Editing an antibody Fv against a VOC domain-containing protein

The target is a VOC domain-containing protein: MAAPFRKLEYLYVGTSDFERDLAYYRDVLKAELVWNLTGFGAHVAAFKVGLGPLLLIADHRPAPSCMPVYAVEDLDAAVRALKKRGWKPHGGRIEIPNGPCQPFEDPSGNRFAIFENVRPNVFR

The starting Fv, with heavy (HC) and light (LC) chains each numbered sequentially, is: VH: EVQLVESGAEVKKPGSSVKVSCKASGGNFGTMAITWVRQAPGQGLEWVGGFIIMIDYSNYAQKFQGRVTITADESTSTAYMELTSLTSEDTAVYYCARGTDKNLEAFDPWGQGTLVTVSS VL: DIQLTQSPSSLSASVGDRVTITCQASQDINDYLNWYQQKPGKAPNLLIYDATSLHTGVPSRFRGSGSGTDFTFTISSLQPEDIATYYCQQYYSKYLTFGQGTRLEIK

In silico complex, binder last:
């Protein structure tokens, strides 16, 4: 069975100072703010930096950190197929804006995730 | 339209825990922000905490830190608030509410409320 | 925590009267203030968000104004169904708080 990974959709990046880093991406990098979310003290912003994945800066995530997030067509099927090859999840499933998400680590401890896009227009 | 239906009234002893449920219908549960607000008899409204489902983020009022946990189960479209180490001062109606689409910290609709009575 | 103080704590007014309720914050909260109505035995209902914006379906006799520390809620012509307790709520802090409430009765 081929790898279940499709598009690299997100780089989930922690920020220690949301307003400072928002201004950095907007004004220094000239990235396009695609959407943002604020509630109960959490702030998340999505930037288009180039032709690749959206870069999400979030102050509810560890800083520094960067977690690549890949789309899969069917999260349950992808997890089952990957486990047959010796892959292991890291922790339980979490939720990201577009759908359910399963973090994992490579053998060196680098964090990645796969997700199923069940809400493709969440920020229309 | 979104509706929120809470679990039934509870009578608890001091030192125990309570878990109130809030089932959502209508709308997309995964995109909701759910809050819990309580009201002691004859008193005003007091914020307990909130949870933004789609980013798996919770925050609680300082007085409840360490005693409250808010969770959500997307498969049943149900949010839960668990409050531990209950005292008679926790006797109140506990409301769940949803953040609006335009402002996650302005709340509409509200559940009908769950009366929790703590007595020996 | 940011304290919200409402004035008055209670009032009586006649049908058709203009009613004014104030909410004072312990610090500048910009326009991060909402207003709710709670009728006896019922859950609260959102009336005004972001200090001045009328929530969908709310009658136009309800109005909010103010920014910073001083906020005002007005009912332009009191109706019998407006008997309720009214609350302000701030969300400037990550720790949300409500005012103590203002009970409104009809004379």
């Amino acid at each position: 069975m081929a790898a279940p990974f499709r598009k690299l959709e997100y780089l989930y990046v922690g920020t220690s100072d949301f307003e400072r880093d928002l201004a950095y991406y907007r004004d220094v990098l000239k990235a396009e703010l695609v959407w943002n979310l604020t509630g109960f003290g959490a702030h998340v912003a999505a930037f288009k930096v180039g032709l690749g994945p959206l870069l999400l800066i979030a102050d509810h995530r560890p800083a520094p950190s960067c977690m690549p997030v890949y789309a899969v067509e069917d999260l349950d099927a992808a997890v089952r197929a990957l486990k047959k090859r010796g892959w292991k999840p890291h922790g339980g499933r979490i939720e990201i804006p577009n759908g359910p998400c399963q973090p994992f680590e490579d053998p060196s401890g680098n964090r990645f995730a796969i997700f199923e896009n069940v809400r493709p227009n969440v920020f229309r | 339209e979104v509706q929120l239906v809470e679990s039934g009234a509870e009578v608890k002893k001091p030192g125990s825990s309570v878990k109130v449920s809030c089932k959502a219908s209508g709308g997309n549960f995964g995109t909701m922000a759910i809050t819990w607000v309580r009201q002691a008899p004859g008193q005003g409204l007091e914020w307990v905490g909130g949870f933004i489902i789609m980013i798996d983020y919770s925050n609680y009022a300082q007085k409840f830190q360490g005693r409250v946990t808010i969770t959500a189960d997307e498969s049943t479209s149900t949010a839960y608030m668990e409050l531990t180490s209950l005292t008679s001062e926790d006797t109140a109606v506990y409301y769940c509410a949803r953040g609006t689409d335009k402002n996650l910290e302005a709340f509409d609709p509200w559940g009908q409320g769950t009366l929790v009575t703590v007595s020996s | 925590d940011i304290q919200l103080t409402q004035s008055p704590s209670s009032l009586s007014a006649s049908v058709g009267d203009r009613v004014t309720i104030t909410c004072q914050a312990s610090q500048d909260i910009n326009d991060y203030l909402n207003w709710y109505q709670q009728k006896p035995g019922k859950a609260p209902n959102l009336l005004i968000y972001d200090a001045t914006s009328l929530h969908t379906g709310v009658p136009s006799r309800f109005r909010g104004s103010g920014s910073g520390t001083d906020f005002t809620f007005t009912i332009s012509s009191l109706q019998p169904e407006d008997i309720a307790t009214y609350y302000c709520q701030q969300y400037y802090s990550k720790y949300l708080t409500f005012g103590q409430g203002t009970r409104l009765e009809i004379k």

All structures and binding effects here are computed predictions, and none comes from an experiment.

The first variant changes HC Gly30 to Asn in CDR-H1 and HC Glu105 to Asp in CDR-H3, and is expected to leave affinity about the same. HC Asn30 rests against target Arg119, which glycine only grazed. The shorter HC Asp105 stops packing against target Phe40 but keeps a hydrogen bond to its backbone. The starting design remains the running best.

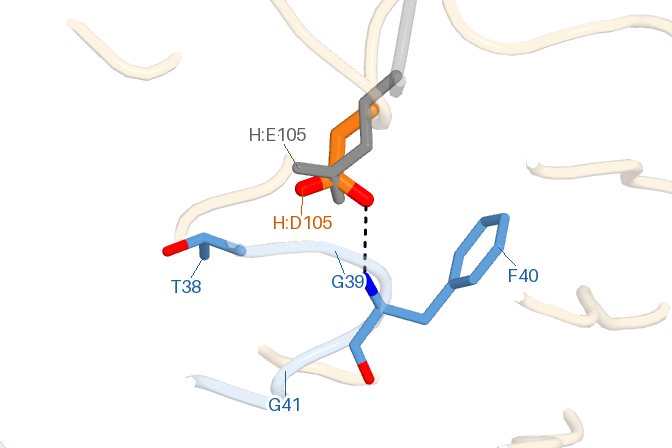
HC Glu105 to Asp beside target Thr38 through Gly41, with the old side chain gray, the new one orange and the target blue. Throughout, dashed lines are the polar contacts of just the one model drawn; the text counts only contacts that most of the models share.

Changing HC Gly30 to Ser and HC Leu104 to Ser is expected to reduce affinity. HC Ser30 also reaches target Arg119, while HC Ser104 trades packing against target Leu37 for a hydrogen bond to the target Thr38 backbone. A small polar residue may suit HC position 104 poorly, though neither edit is isolated. Both are dropped.

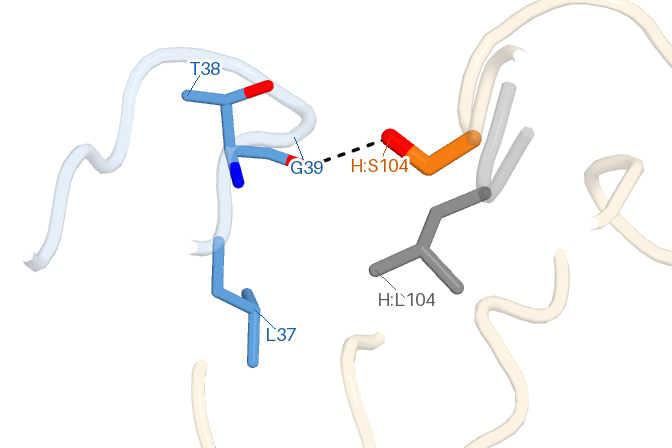
HC Leu104 to Ser beside target Leu37, Thr38 and Gly39.

With HC Met54 to Leu and HC Tyr57 to His, both in CDR-H2, the Fv is less likely to bind, by the model. HC His57 keeps the tyrosine's contacts, but HC Leu54 leaves target Leu37 and Phe123 for other neighbors and loses a backbone hydrogen bond with target Ile96. Branched leucine may seat the loop differently from flexible methionine. The running best stands.

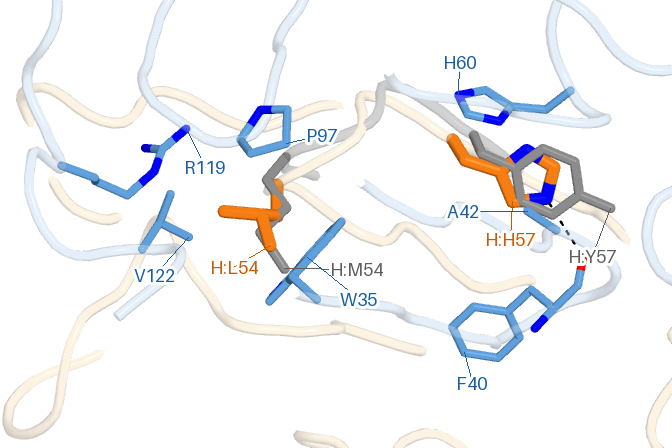
HC Met54 to Leu and HC Tyr57 to His among target Trp35, Phe40, His60 and Pro97.

Next, HC Glu105 to Asn with LC Leu96 to Val, in CDR-L3, is expected to reduce affinity. LC Val96 still touches target Phe40. Neutral HC Asn105, however, leaves target Gly39 and Phe40 to bond with the target Thr38 backbone, suggesting that a carboxylate holds the original hydrogen bond better. Neither edit is kept.

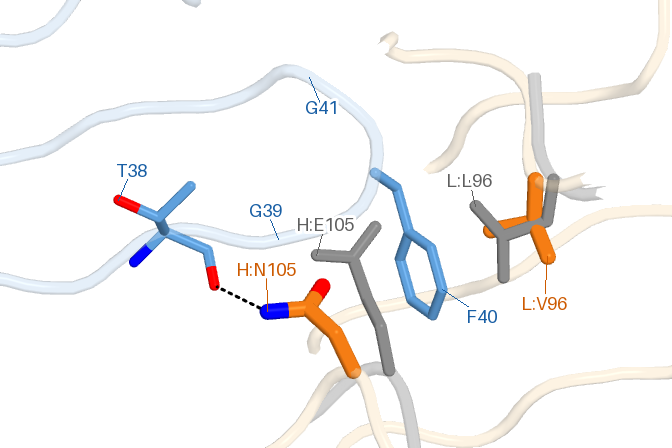
HC Glu105 to Asn and LC Leu96 to Val around target Thr38 through Gly41.

A variant pairing HC Asp101 to Glu in CDR-H3 with LC Tyr32 to Lys in CDR-L1 is more likely to bind, by the model. Neither position touches the target consistently before or after, so the contacts do not explain the gain. This becomes the running best.

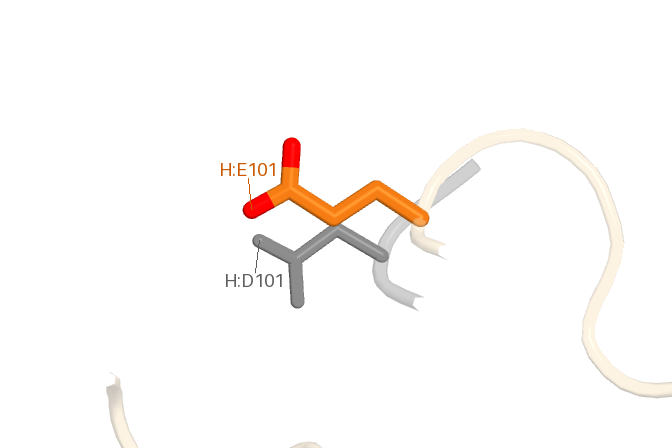
HC Asp101 to Glu, with no target residue near enough to draw.

Changing HC Ile55 to Arg and HC Phe107 to Ile is expected to reduce affinity sharply. HC Ile55 lay against target His60 and Pro97, and HC Phe107 against target Phe40. The variant cannot be placed reliably, so its contacts are unknown. Burying a charge or removing an aromatic ring could each be costly, and both edits are discarded.

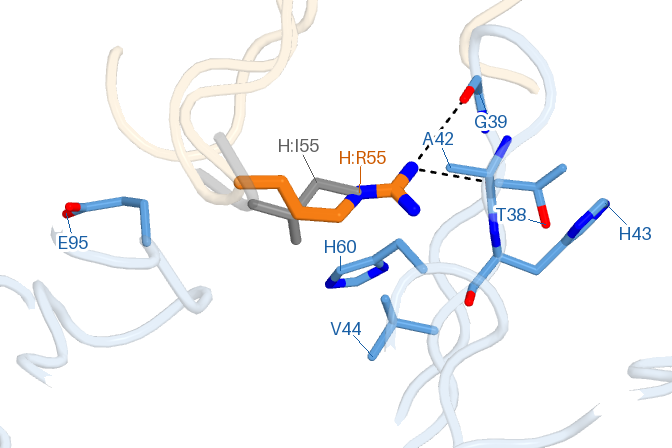
HC Ile55 to Arg near target Val44, His60 and Glu95.

HC Thr35 to Leu in CDR-H1, combined with HC Met54 to Leu, makes the Fv far less likely to bind, by the model. In the running best, HC Thr35 brushes target Phe40, and HC Met54 lies among target Trp35, Leu37, Pro97 and Val122. No dependable complex emerges, so crowding by either leucine is only a guess. Neither is retained.

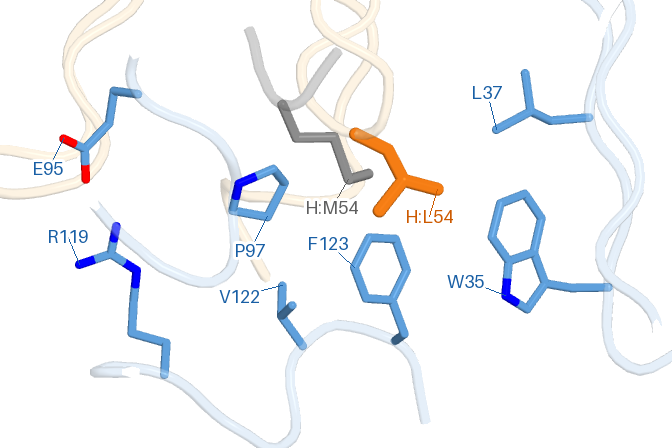
HC Met54 to Leu near target Trp35, Leu37, Pro97 and Val122.

Two CDR-H2 edits, HC Ile52 to Leu and HC Ile55 to Val, are together expected to reduce affinity. HC Leu52 keeps target Gly39 and Phe40 but loses target Leu37, and HC Val55 exchanges target Pro97 for Val44. Both remain hydrophobic, so shape appears to matter here as well. The running best is unchanged.

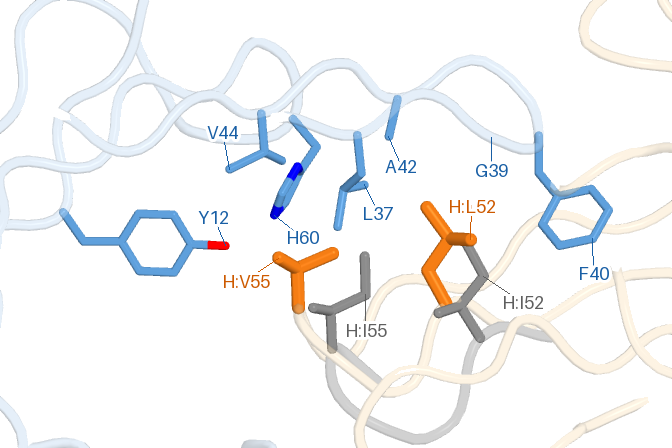
HC Ile52 to Leu and HC Ile55 to Val among target Leu37, Phe40, Val44 and His60.

In the same loop, HC Ile53 to Tyr, HC Tyr57 to Phe and HC Ser58 to Ala are jointly expected to enhance affinity. HC Tyr53 packs against and hydrogen bonds to target Glu95, which isoleucine scarcely reached. HC Phe57 gives up a hydrogen bond but keeps its ring against target Phe40, Ala42 and His60, and HC position 58 still makes no lasting contact. The new polar contact plausibly helps, though credit cannot be divided. All three edits enter the running best.

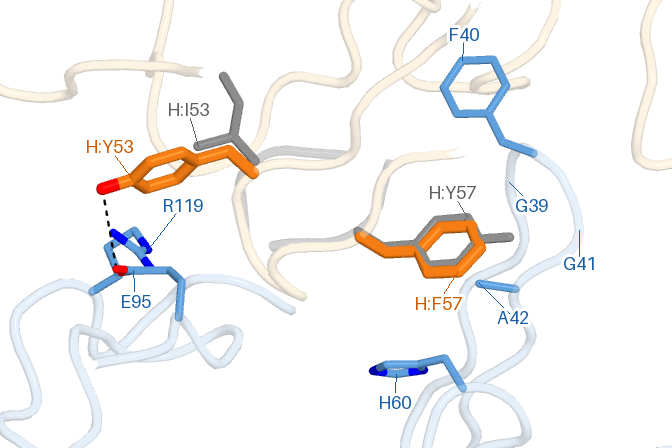
HC Ile53 to Tyr and HC Tyr57 to Phe with target Phe40, Ala42, His60 and Glu95.

With HC Thr35 to Ser and HC Phe51 to Tyr, binding is far less likely, by the model. HC Thr35 now packs against target Phe40, whereas serine, one methyl smaller, hardly reaches it. HC position 51 stays marginal. HC Phe107 also loses target Phe40, and HC Ile55 loses target Pro97, so looser packing may be responsible. The pair is set aside.

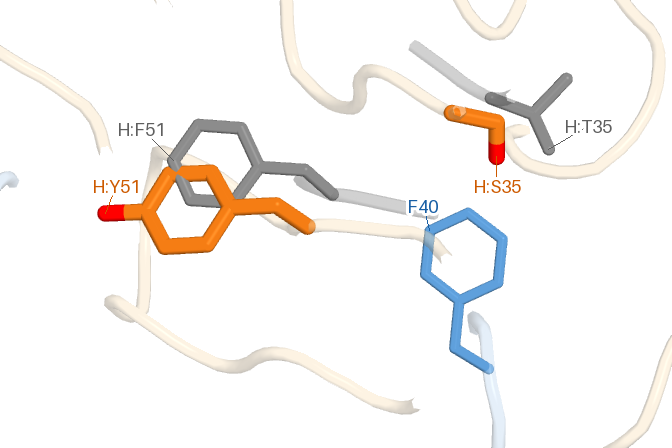
HC Thr35 to Ser and HC Phe51 to Tyr beside target Phe40.

Changing HC Ile52 to Val and HC Ile55 to Ala is expected to reduce affinity greatly. HC Val52 keeps its contacts, but where HC Ile55 touched target Leu37, Val44, His60 and Pro97, alanine reaches only the histidine. The Fv shifts, breaking the HC Tyr53 bond to target Glu95 and the HC Glu74 salt bridge to target Arg119. Lost hydrophobic bulk may unseat the loop, and both isoleucines stay.

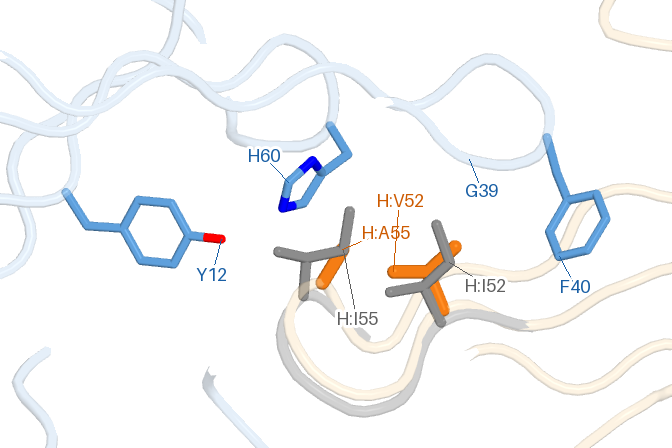
HC Ile52 to Val and HC Ile55 to Ala near target Gly39, Phe40 and His60, with the old binder laid onto the new pose.

The variant carrying HC Leu104 to Ile and LC Lys94 to Trp is far less likely to bind, by the model. HC position 104 moves from target Leu37 to Gly39, LC Trp94 settles on target Gly41, which lysine only skimmed, and HC Thr35 loses target Phe40. These modest changes do not readily explain so large a drop. Neither edit is carried forward.

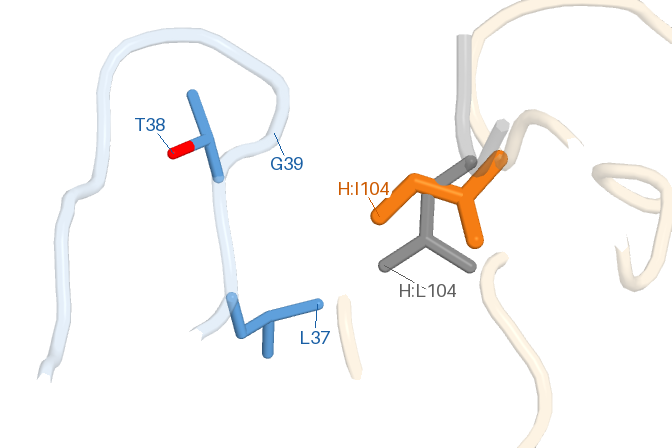
HC Leu104 to Ile beside target Leu37, Thr38 and Gly39.

HC Asp56 to Ser with HC Leu104 to Phe is expected to enhance affinity. Where aspartate made only glancing contact, HC Ser56 packs against target Ile94 and hydrogen bonds to the target Glu95 backbone. HC Met54 gains a backbone bond with target Ile96, although it and HC position 104 both stop packing against target Leu37. Removing a negative charge near target Glu95 may let CDR-H2 approach that strand, but the edits are not tested apart. This is the new running best.

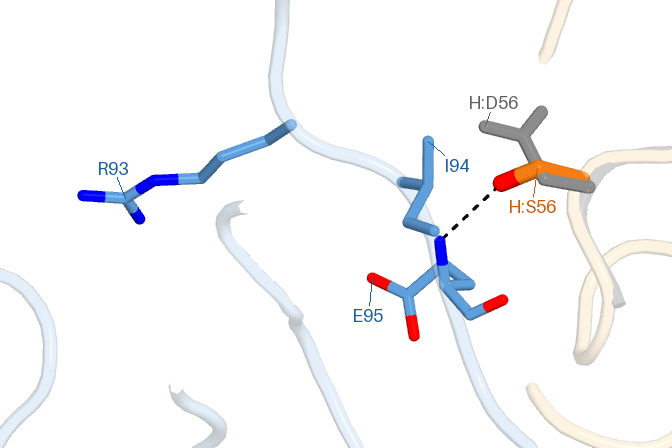
HC Asp56 to Ser beside target Arg93, Ile94 and Glu95.

Changing HC Tyr53 to His and HC Asn59 to Tyr leaves the Fv far less likely to bind, by the model. The original residues hydrogen bond to target Glu95 and the target Phe40 backbone, respectively. Both bonds may be disrupted, but the variant's placement is too uncertain to tell. The running best holds.

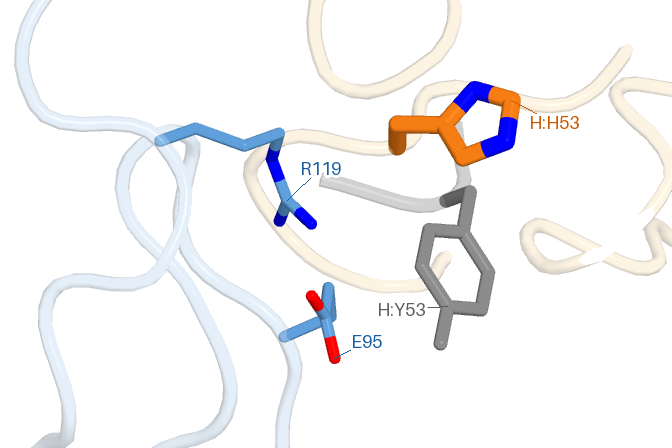
HC Tyr53 to His near target Glu95 and Arg119.

With HC Phe51 to Tyr and LC Lys94 to Gly, the Fv is about as likely to bind as the running best, by the model. Both positions only graze the target before and after. Tolerance of HC Tyr51 here suggests that HC Ser35 drove the loss when those two were paired, although the background differs. The edits are not adopted.

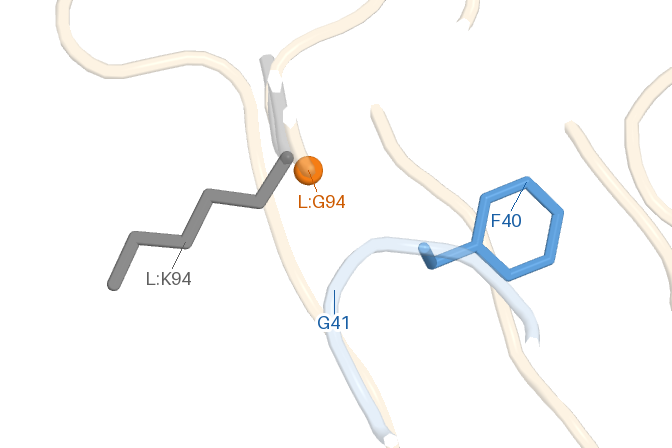
LC Lys94 to Gly near target Phe40 and Gly41.

The overall best design carries HC Ile53 to Tyr, HC Asp56 to Ser, HC Tyr57 to Phe, HC Ser58 to Ala, HC Asp101 to Glu, HC Leu104 to Phe and LC Tyr32 to Lys. By the model, it is far more likely to bind than the start, and its interface is predicted with confidence.

Its sequence is: VH: EVQLVESGAEVKKPGSSVKVSCKASGGNFGTMAITWVRQAPGQGLEWVGGFIYMISFANYAQKFQGRVTITADESTSTAYMELTSLTSEDTAVYYCARGTEKNFEAFDPWGQGTLVTVSS VL: DIQLTQSPSSLSASVGDRVTITCQASQDINDKLNWYQQKPGKAPNLLIYDATSLHTGVPSRFRGSGSGTDFTFTISSLQPEDIATYYCQQYYSKYLTFGQGTRLEIK

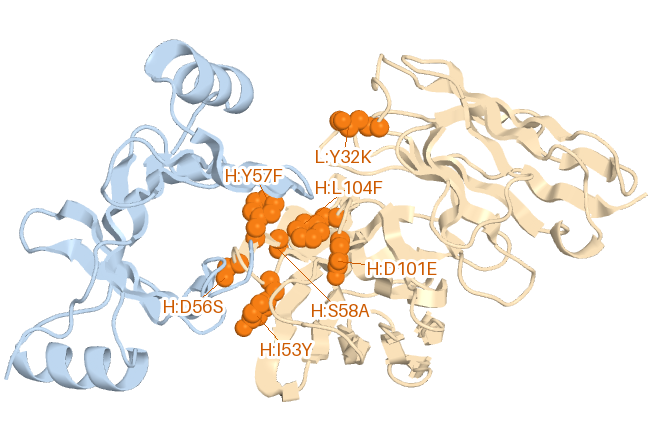
The final complex, with the target pale blue, the binder pale orange and the changed side chains as orange spheres.

The predictions favor a binder that surrounds target Phe40 with aromatic and aliphatic groups, from HC Thr35, Trp47, Ile52, Phe57 and Phe107 and LC Leu96, while HC Asn59 and an acidic residue at HC position 105 hydrogen bond to its backbone. They also favor CDR-H2 lying along target Ile94 through Pro97, with tyrosine at HC position 53 reaching target Glu95, flexible HC Met54 and bulky HC Ile55 covering hydrophobic surface, and a small neutral residue at HC position 56.

Because the edits come in groups, the cautions are inferences. The predictions argue against shrinking or charging HC Ile55, putting leucine at HC position 54, and disturbing HC Thr35, Asn59 or Phe107 around target Phe40.